# A nanobody against an acyl-CoA thioesterase

The starting design is a 112-residue nanobody set against strands and adjoining loops of its target, an acyl-CoA thioesterase from Alphaproteobacteria.

Target sequence: MTQVPFIHSRHIKWGDTDAALIAYTVRFFDYCMEAIEDWFREVCETDWYVLNMDRKTGTPFVNVNMDFFAPLTPRHRLNTHVLIEKLGTASLSFCLKGMRSDDVQAFEARFTCCFVNNQKMTPLSIPDDIRQKIEGYIQSGGGV

Starting nanobody: EVQLVESGGGLVQAGGSLRLSCVASGIDNSFGPAAWYRQPPGNERDWVATILMGGPYEADSVKGRFTVSRDNAKNTLYLQMNSLEPEDTATYYCWDMEHDIWGQGTLVTVSS

Structure prediction before any mutation:
Amino acid sequence: MTQVPFIHSRHIKWGDTDAALIAYTVRFFDYCMEAIEDWFREVCETDWYVLNMDRKTGTPFVNVNMDFFAPLTPRHRLNTHVLIEKLGTASLSFCLKGMRSDDVQAFEARFTCCFVNNQKMTPLSIPDDIRQKIEGYIQSGGGV
Amino acid sequence: EVQLVESGGGLVQAGGSLRLSCVASGIDNSFGPAAWYRQPPGNERDWVATILMGGPYEADSVKGRFTVSRDNAKNTLYLQMNSLEPEDTATYYCWDMEHDIWGQGTLVTVSS
Repeated sequence: MTQVPFIHSRHIKWGDTDAALIAYTVRFFDYCMEAIEDWFREVCETDWYVLNMDRKTGTPFVNVNMDFFAPLTPRHRLNTHVLIEKLGTASLSFCLKGMRSDDVQAFEARFTCCFVNNQKMTPLSIPDDIRQKIEGYIQSGGGV
Repeated sequence: EVQLVESGGGLVQAGGSLRLSCVASGIDNSFGPAAWYRQPPGNERDWVATILMGGPYEADSVKGRFTVSRDNAKNTLYLQMNSLEPEDTATYYCWDMEHDIWGQGTLVTVSS
């Protein structure tokens, strides 16, 4: 049974750090993308590979905003809370809150993607099966 | 708070040209992914053109005749319509895909 809100948990690895011995800023983008991808798998029962290859559906990200509040080091686990900020006709906006294992918030981010037919690059309404799962997630407390 | 206003519609004879504009307000930066749709009288709304991922994409029915473009400094999306045909008669709408906002539309009537 999927937890609501969905939490993606990972260790911060030595290889994520830079010369200041904290996670390099670019790595935060990867953490968010990992969390969103796993959210699709757990909540929507699909993933980007299946969408693109089997359903001719792309979800290009069109806007990313991120605020950084505290460093991440290999002494931390990162728990990324995945919330839905907005469910549009073809757009889906995430609010991601990165919590350290010591309960300090490390970042907050907004990621927005748009659904498209990936062969014609035309806008595509979010498929009904996926929309229903997102709506259920929001109603269960996964919305902002 | 984002609002879209289309303009540039009107009556034109077949073979003529029009340029539609869609001005966005309430956006902090330039237009993101956006599209033009049209609704012929008594019919469903049809896709016309999209600007997404840096490039324009046009429907086959208008390719070579219509060109979508944007002016980021003015937060404006354009649709240049050339070689107009009576079948192009419709209300034209712009759509901000990121914010899921539609304009109110601008009517284009092409007479034979």

Numbering is sequential along each chain and follows no antibody scheme. The binder's CDR3 lies along target Lys86 to Ser91, making several hydrogen bonds, and also reaches target Cys114 and Pro123. CDR2 covers a hydrophobic patch around target Met121, CDR1 touches target Val62, and framework Trp47 rests on target Thr122 and Pro123. Every structure and binding effect here comes from computation, not experiment.

Each trial mutates the parent sequence, meaning the best design so far. Mutations always refer to the binder.

## Contacts across the three loops

Trial 1 makes Y57L/E98T. Binder Tyr57 rests on target Met121, while Glu98 touches target Val62 and has a backbone hydrogen bond to Ser91. Carrying both mutations, the binder is predicted to bind less well than the parent sequence. Leu57 shifts to target Lys120, and Thr98 only grazes the strands, losing the hydrogen bond. Either change could be responsible.

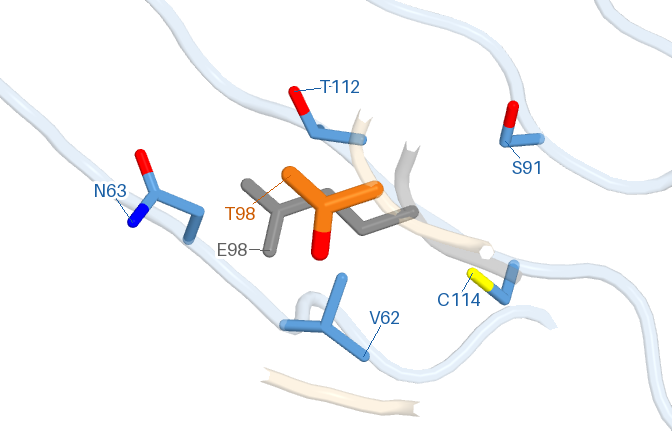
E98T beside target Val62, Asn63 and Ser91, with the old side chain gray, the new one orange and target residues blue. In every panel, a dashed line is a polar contact in that particular model; only those that persist from model to model count as bonds in the text.

Trial 2 makes P33I/D100R. Binder Pro33 touches target Val62. Asp100 sits against target Gly88 and Thr89, hydrogen bonding to the threonine's backbone and side chain. Predicted binding is greatly reduced, and no reliable pose emerges. Arginine probably cannot replace a short hydrogen-bond acceptor, though Ile33 may contribute.

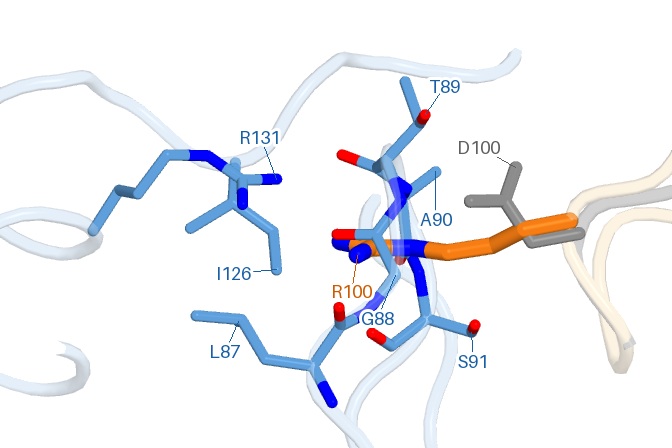
D100R overlaid on the parent pose, near target Gly88, Thr89 and Ser91.

Trial 3 makes M97L. Binder Met97 lies against target Cys114 and Pro123, with a backbone hydrogen bond to Ser91. The mutation boosts predicted affinity and enters the parent sequence. Leu97 keeps those contacts, and binder Thr50 gains a hydrogen bond to the target Met121 backbone, although Trp47 leaves target Pro123 and Leu52 leaves target Val116. Leucine plausibly fits this hydrophobic spot with less flexibility to lose.

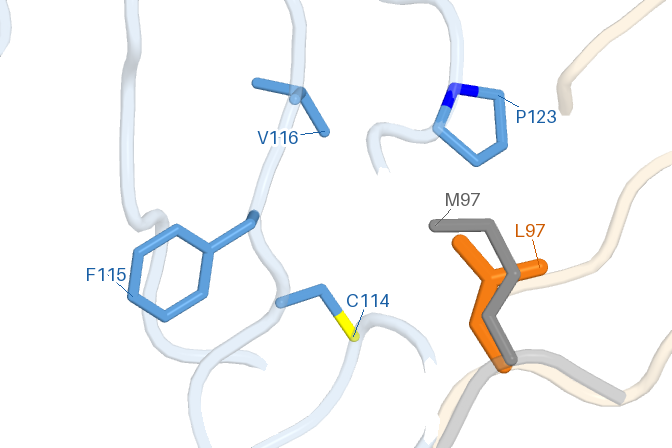
M97L beside target Cys114, Val116 and Pro123.

## The hydrophobic surface from Cys114 to Pro123

Trial 4, Y57M/L97F, changes the residue on target Met121 and the one on target Cys114 and Pro123. With this pair, modelled binding is severely impaired. Both replacements keep those partners, but Phe97 loses its backbone hydrogen bond to target Ser91, and binder Thr50 and Asp100 each lose a hydrogen bond too. The ring may be too bulky for CDR3 to seat closely.

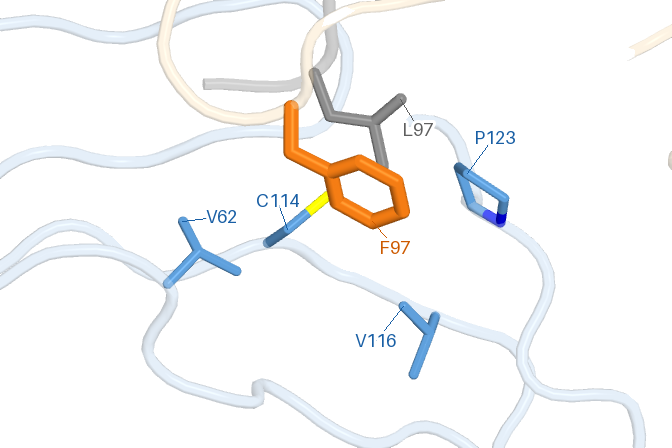
L97F among target Val62, Cys114, Val116 and Pro123.

Trial 5, M53F/Y57L, replaces residues touching target Pro60 and Met121, respectively. Binding afterward is predicted to be reduced. Phe53 reaches both target residues and Leu57 stays on Met121, but binder Thr50 and Leu52 lose their hold on that methionine. The new packing may displace more useful contacts.

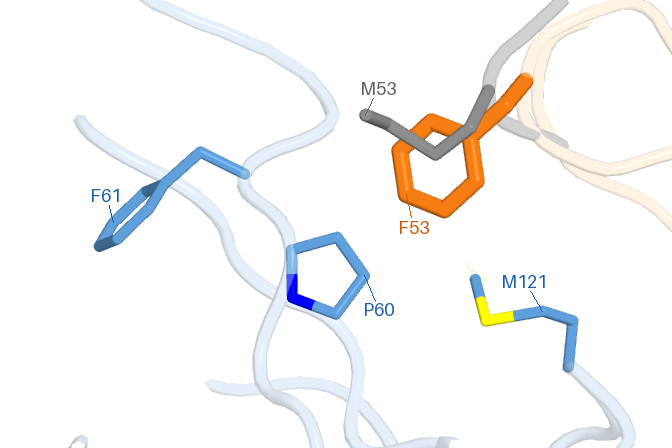
M53F beside target Pro60, Phe61 and Met121.

Trial 6, L97A/D100G, shortens the side chain on target Cys114 and Pro123 and removes the one bonded to target Thr89. The mutations severely compromise predicted affinity. The binder has no dependable placement, perhaps because hydrophobic packing and polar anchoring disappear together.

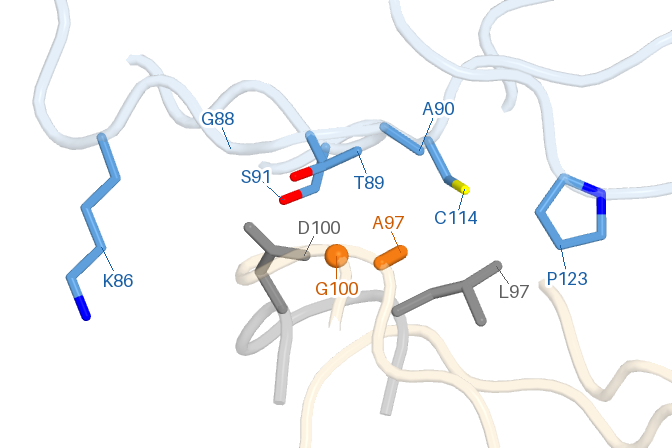
L97A/D100G with target Thr89, Ser91, Cys114 and Pro123.

Trial 7 makes G32N/Y57D. Binder Gly32 has no stable contact, and Tyr57 lies on target Met121. Carrying these, the binder is about unchanged in predicted binding, so the parent sequence stays. Asn32 brushes target Val62 and Asp57 brushes target Lys120. Binder Pro33 and Glu98 gain target Cys114 and Thr112, respectively, while Thr50 loses its hydrogen bond. Gains and losses may cancel.

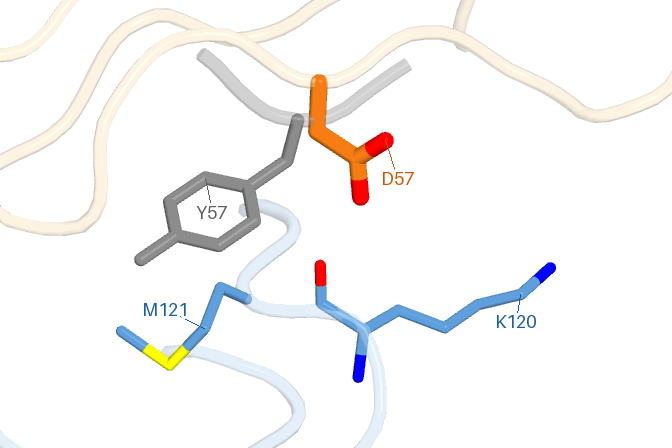
Y57D beside target Lys120 and Met121.

## The Thr89 loop and nearby Pro123

Trial 8 makes T50L/D100N. Binder Thr50 hydrogen bonds to the target Met121 backbone, and Asp100 to target Thr89. Computed binding falls steeply, with no trustworthy pose. Leucine lacks the hydroxyl and asparagine lacks the charge, and either loss could matter.

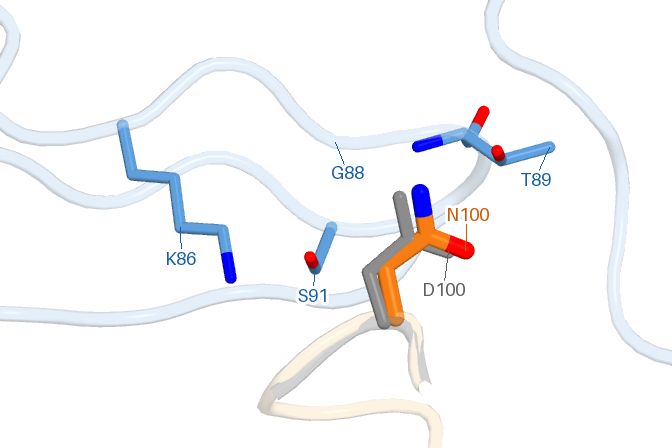
D100N overlaid on the parent pose, near target Lys86, Gly88, Thr89 and Ser91.

Trial 9 makes D100A alone, trimming the side chain that meets target Gly88 and Thr89. The mutation greatly compromises expected affinity and leaves the pose unresolved. This isolates Asp100 as important, most likely because its carboxylate accepts hydrogen bonds from the target loop, which a methyl group cannot do.

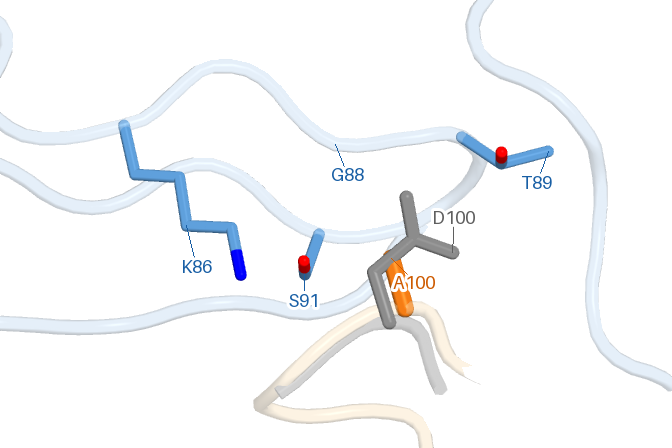
D100A overlaid on the parent pose, near target Gly88, Thr89 and Ser91.

Trial 10, T50S/L97T, alters the residue bonded to target Met121 and the one covering target Cys114 and Pro123. The resulting binder is predicted to be far weaker than the parent sequence and cannot be placed reliably. Serine retains a hydroxyl, so suspicion falls on the small, polar Thr97 facing a hydrophobic surface, but the pair leaves this unproven.

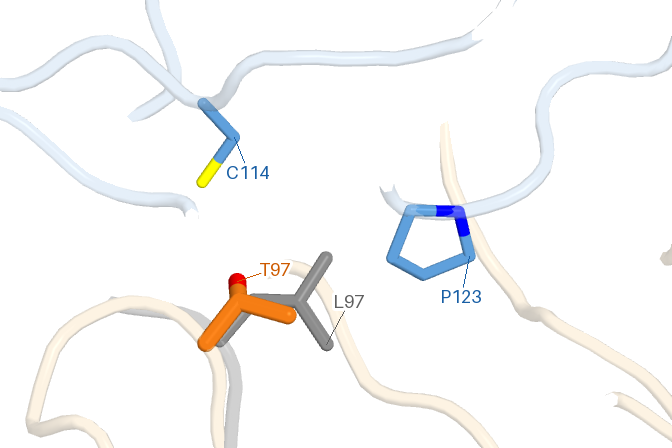
L97T overlaid on the parent pose, beside target Cys114 and Pro123.

Trial 11 makes T50I/W95L. Binder Thr50 bonds to target Met121, while Trp95 spans target Thr89, Ala90 and Pro123. Predicted binding drops sharply, and no convincing pose is found. Isoleucine offers no side-chain hydrogen bond, and leucine is probably too small to bridge two target loops.

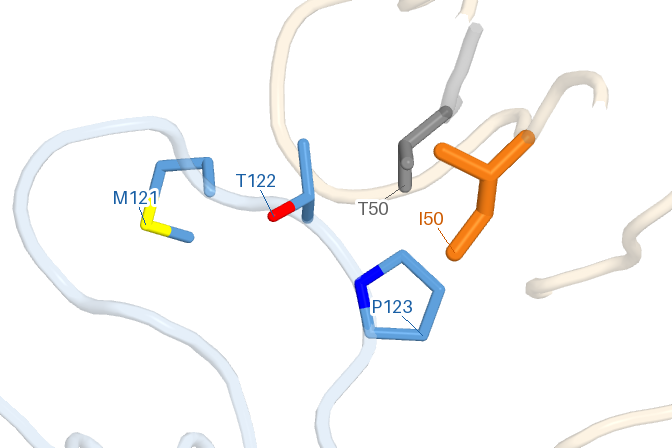
T50I beside target Met121, Thr122 and Pro123.

Trial 12, P33I/W95M, replaces the proline on target Val62 and the same bridging tryptophan. The mutations heavily compromise modelled affinity. Ile33 touches both target Val62 and Cys114, but Met95 makes no lasting contact. Extra packing elsewhere apparently cannot make up for the broad indole ring.

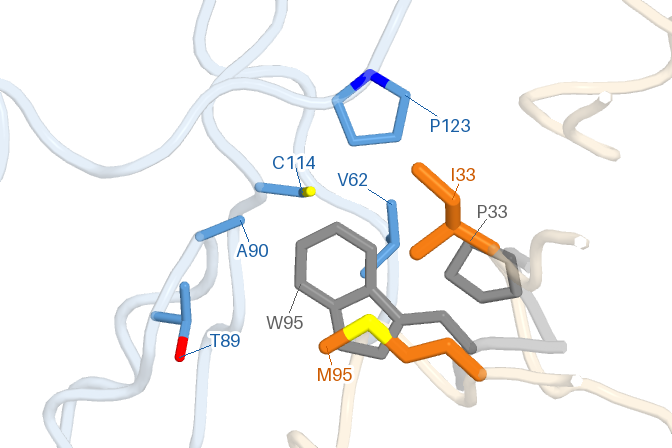
P33I/W95M with target Val62, Thr89, Ala90, Cys114 and Pro123.

Trial 13, L97I/D100E, makes conservative changes to the residues facing target Cys114 and Thr89. With them, predicted binding is greatly impaired. Glu100 hydrogen bonds widely, to target Thr89, Ala90 and Ser91. However, Ile97 loses its backbone bond to target Ser91, and Trp95 leaves target Thr89. The longer acid or the β-branched isoleucine may shift CDR3, so additional hydrogen bonds need not mean a better interface.

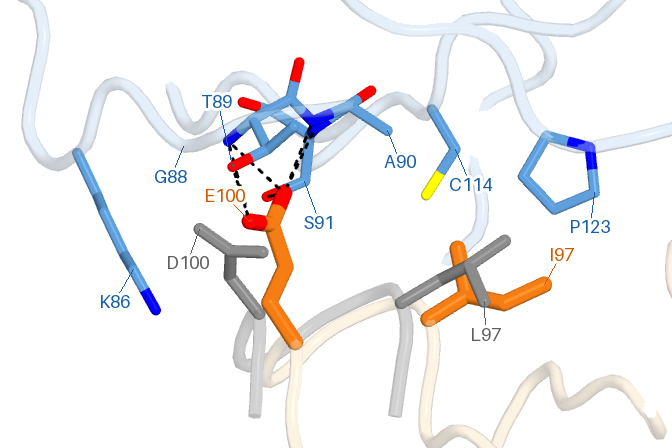
L97I/D100E with target Thr89, Ala90, Ser91, Cys114 and Pro123.

## The strands around Val62

Trial 14 makes P33A/H99R. Binder Pro33 rests on target Val62, and His99 has a backbone hydrogen bond to target Lys86. Binding is predicted to improve, and both mutations join the parent sequence. Ala33 and Arg99 preserve those contacts, while Leu52 gains target Pro60 and Glu98 gains target Thr112. Removing proline may let the loops settle, but the contacts do not show which mutation helps.

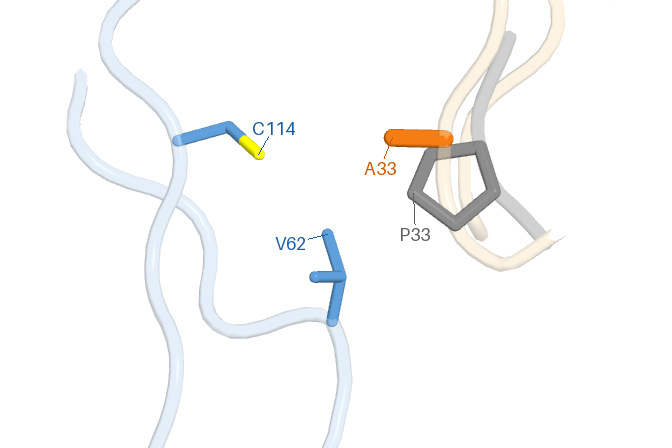
P33A beside target Val62 and Cys114.

Trial 15 makes L52T/E98D. Binder Leu52 covers target Pro60 and Met121. Glu98 now lies against target Asn63 and Thr112, with its backbone bond to Ser91. The mutations severely compromise predicted affinity, leaving no credible pose. Threonine offers less hydrophobic surface, and aspartate may lack the reach despite keeping the charge.

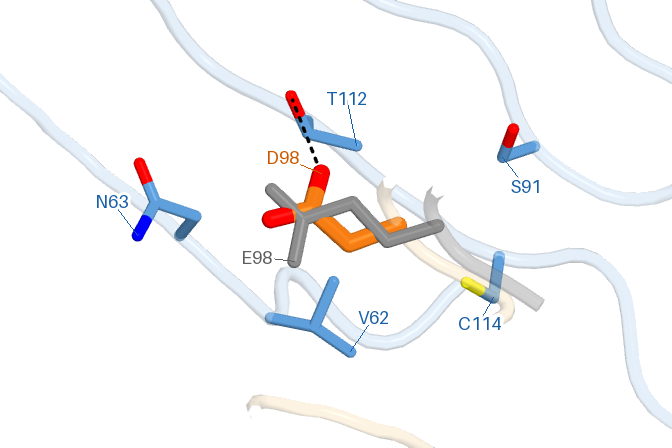
E98D near target Val62, Asn63, Ser91 and Thr112.

Trial 16 makes F31L/G32N. Binder Phe31 has no consistent contact, and Gly32 only skims target Val62. Carrying the pair, the binder improves in predicted binding and becomes the parent sequence. Leu31 still has no steady partner, whereas Asn32 lies against target Val62 and hydrogen bonds to its backbone. That bond is a plausible cause, but Asn32 does not form it in trial 7, so neighbors such as Leu31 or Ala33 may matter.

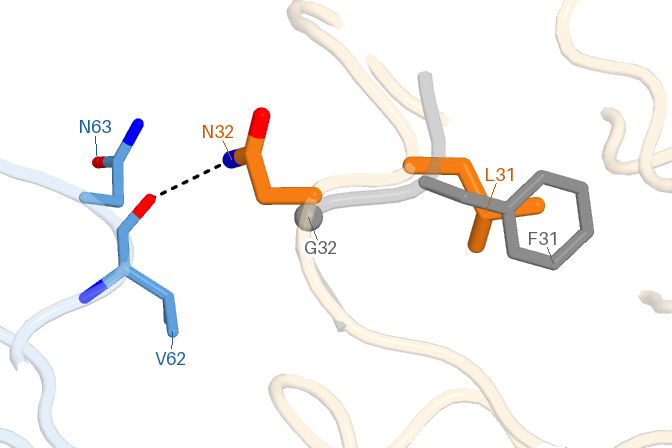
F31L/G32N near target Val62 and Asn63.

## Between Ala90 and Pro123

Trial 17 makes W95I alone, replacing the ring on target Thr89, Ala90 and Pro123. Predicted binding is greatly reduced. Ile95 finds no stable contact, Leu97 leaves target Cys114, and Thr50 loses its hydrogen bond, though binder Trp47 and Met53 gain some packing. Together with the leucine and methionine variants, this suggests that smaller aliphatic side chains cannot fill tryptophan's place.

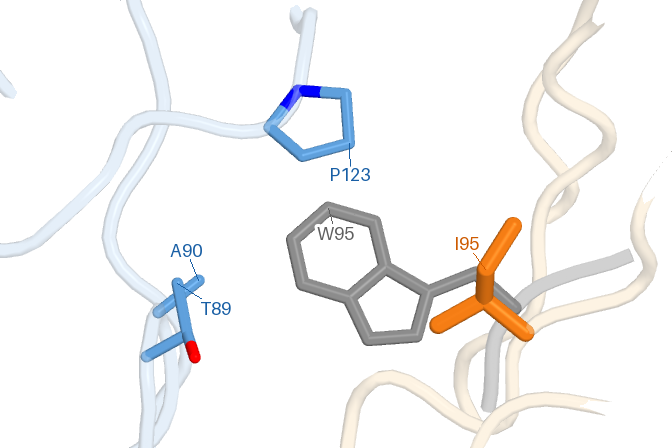
W95I beside target Thr89, Ala90 and Pro123.

## The whole interface

The best design comes from trial 16 and carries F31L/G32N/P33A/M97L/H99R. It is predicted to bind far better than the starting design, with a confidently modelled interface.

Final sequence: EVQLVESGGGLVQAGGSLRLSCVASGIDNSLNAAAWYRQPPGNERDWVATILMGGPYEADSVKGRFTVSRDNAKNTLYLQMNSLEPEDTATYYCWDLERDIWGQGTLVTVSS

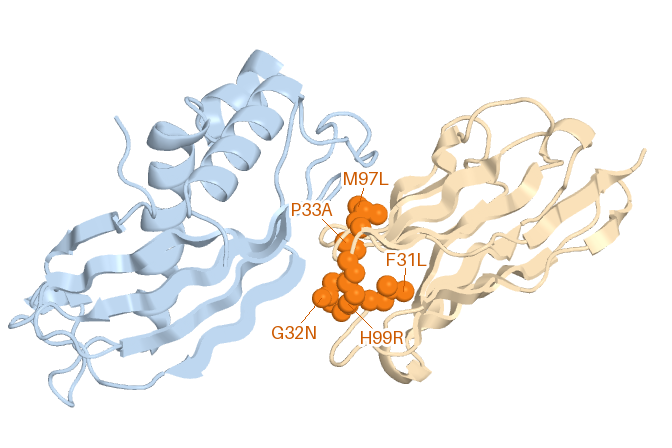
The final complex, with the target pale blue, the binder pale orange and side chains that differ from the start as orange spheres.

The predictions favor a binder anchored through CDR3. Single mutations give the clearest support: a broad aromatic Trp95 across target Thr89, Ala90 and Pro123, a medium-sized hydrophobic Leu97 on target Cys114 and Pro123, and a short acidic Asp100 at target Thr89.

Paired mutations support the rest less directly. They favor Asn32 and a small Ala33 at target Val62, the Thr50 hydroxyl at the target Met121 backbone, hydrophobic Leu52 and Tyr57 around target Pro60 and Met121, and Glu98 and Arg99 with backbone bonds to target Ser91 and Lys86.

The predictions argue against shrinking binder position 95, changing the charge or length at 100, or placing small, β-branched or aromatic residues at 97. They also disfavor new contacts bought at the cost of the backbone hydrogen bonds that hold CDR3 against the target.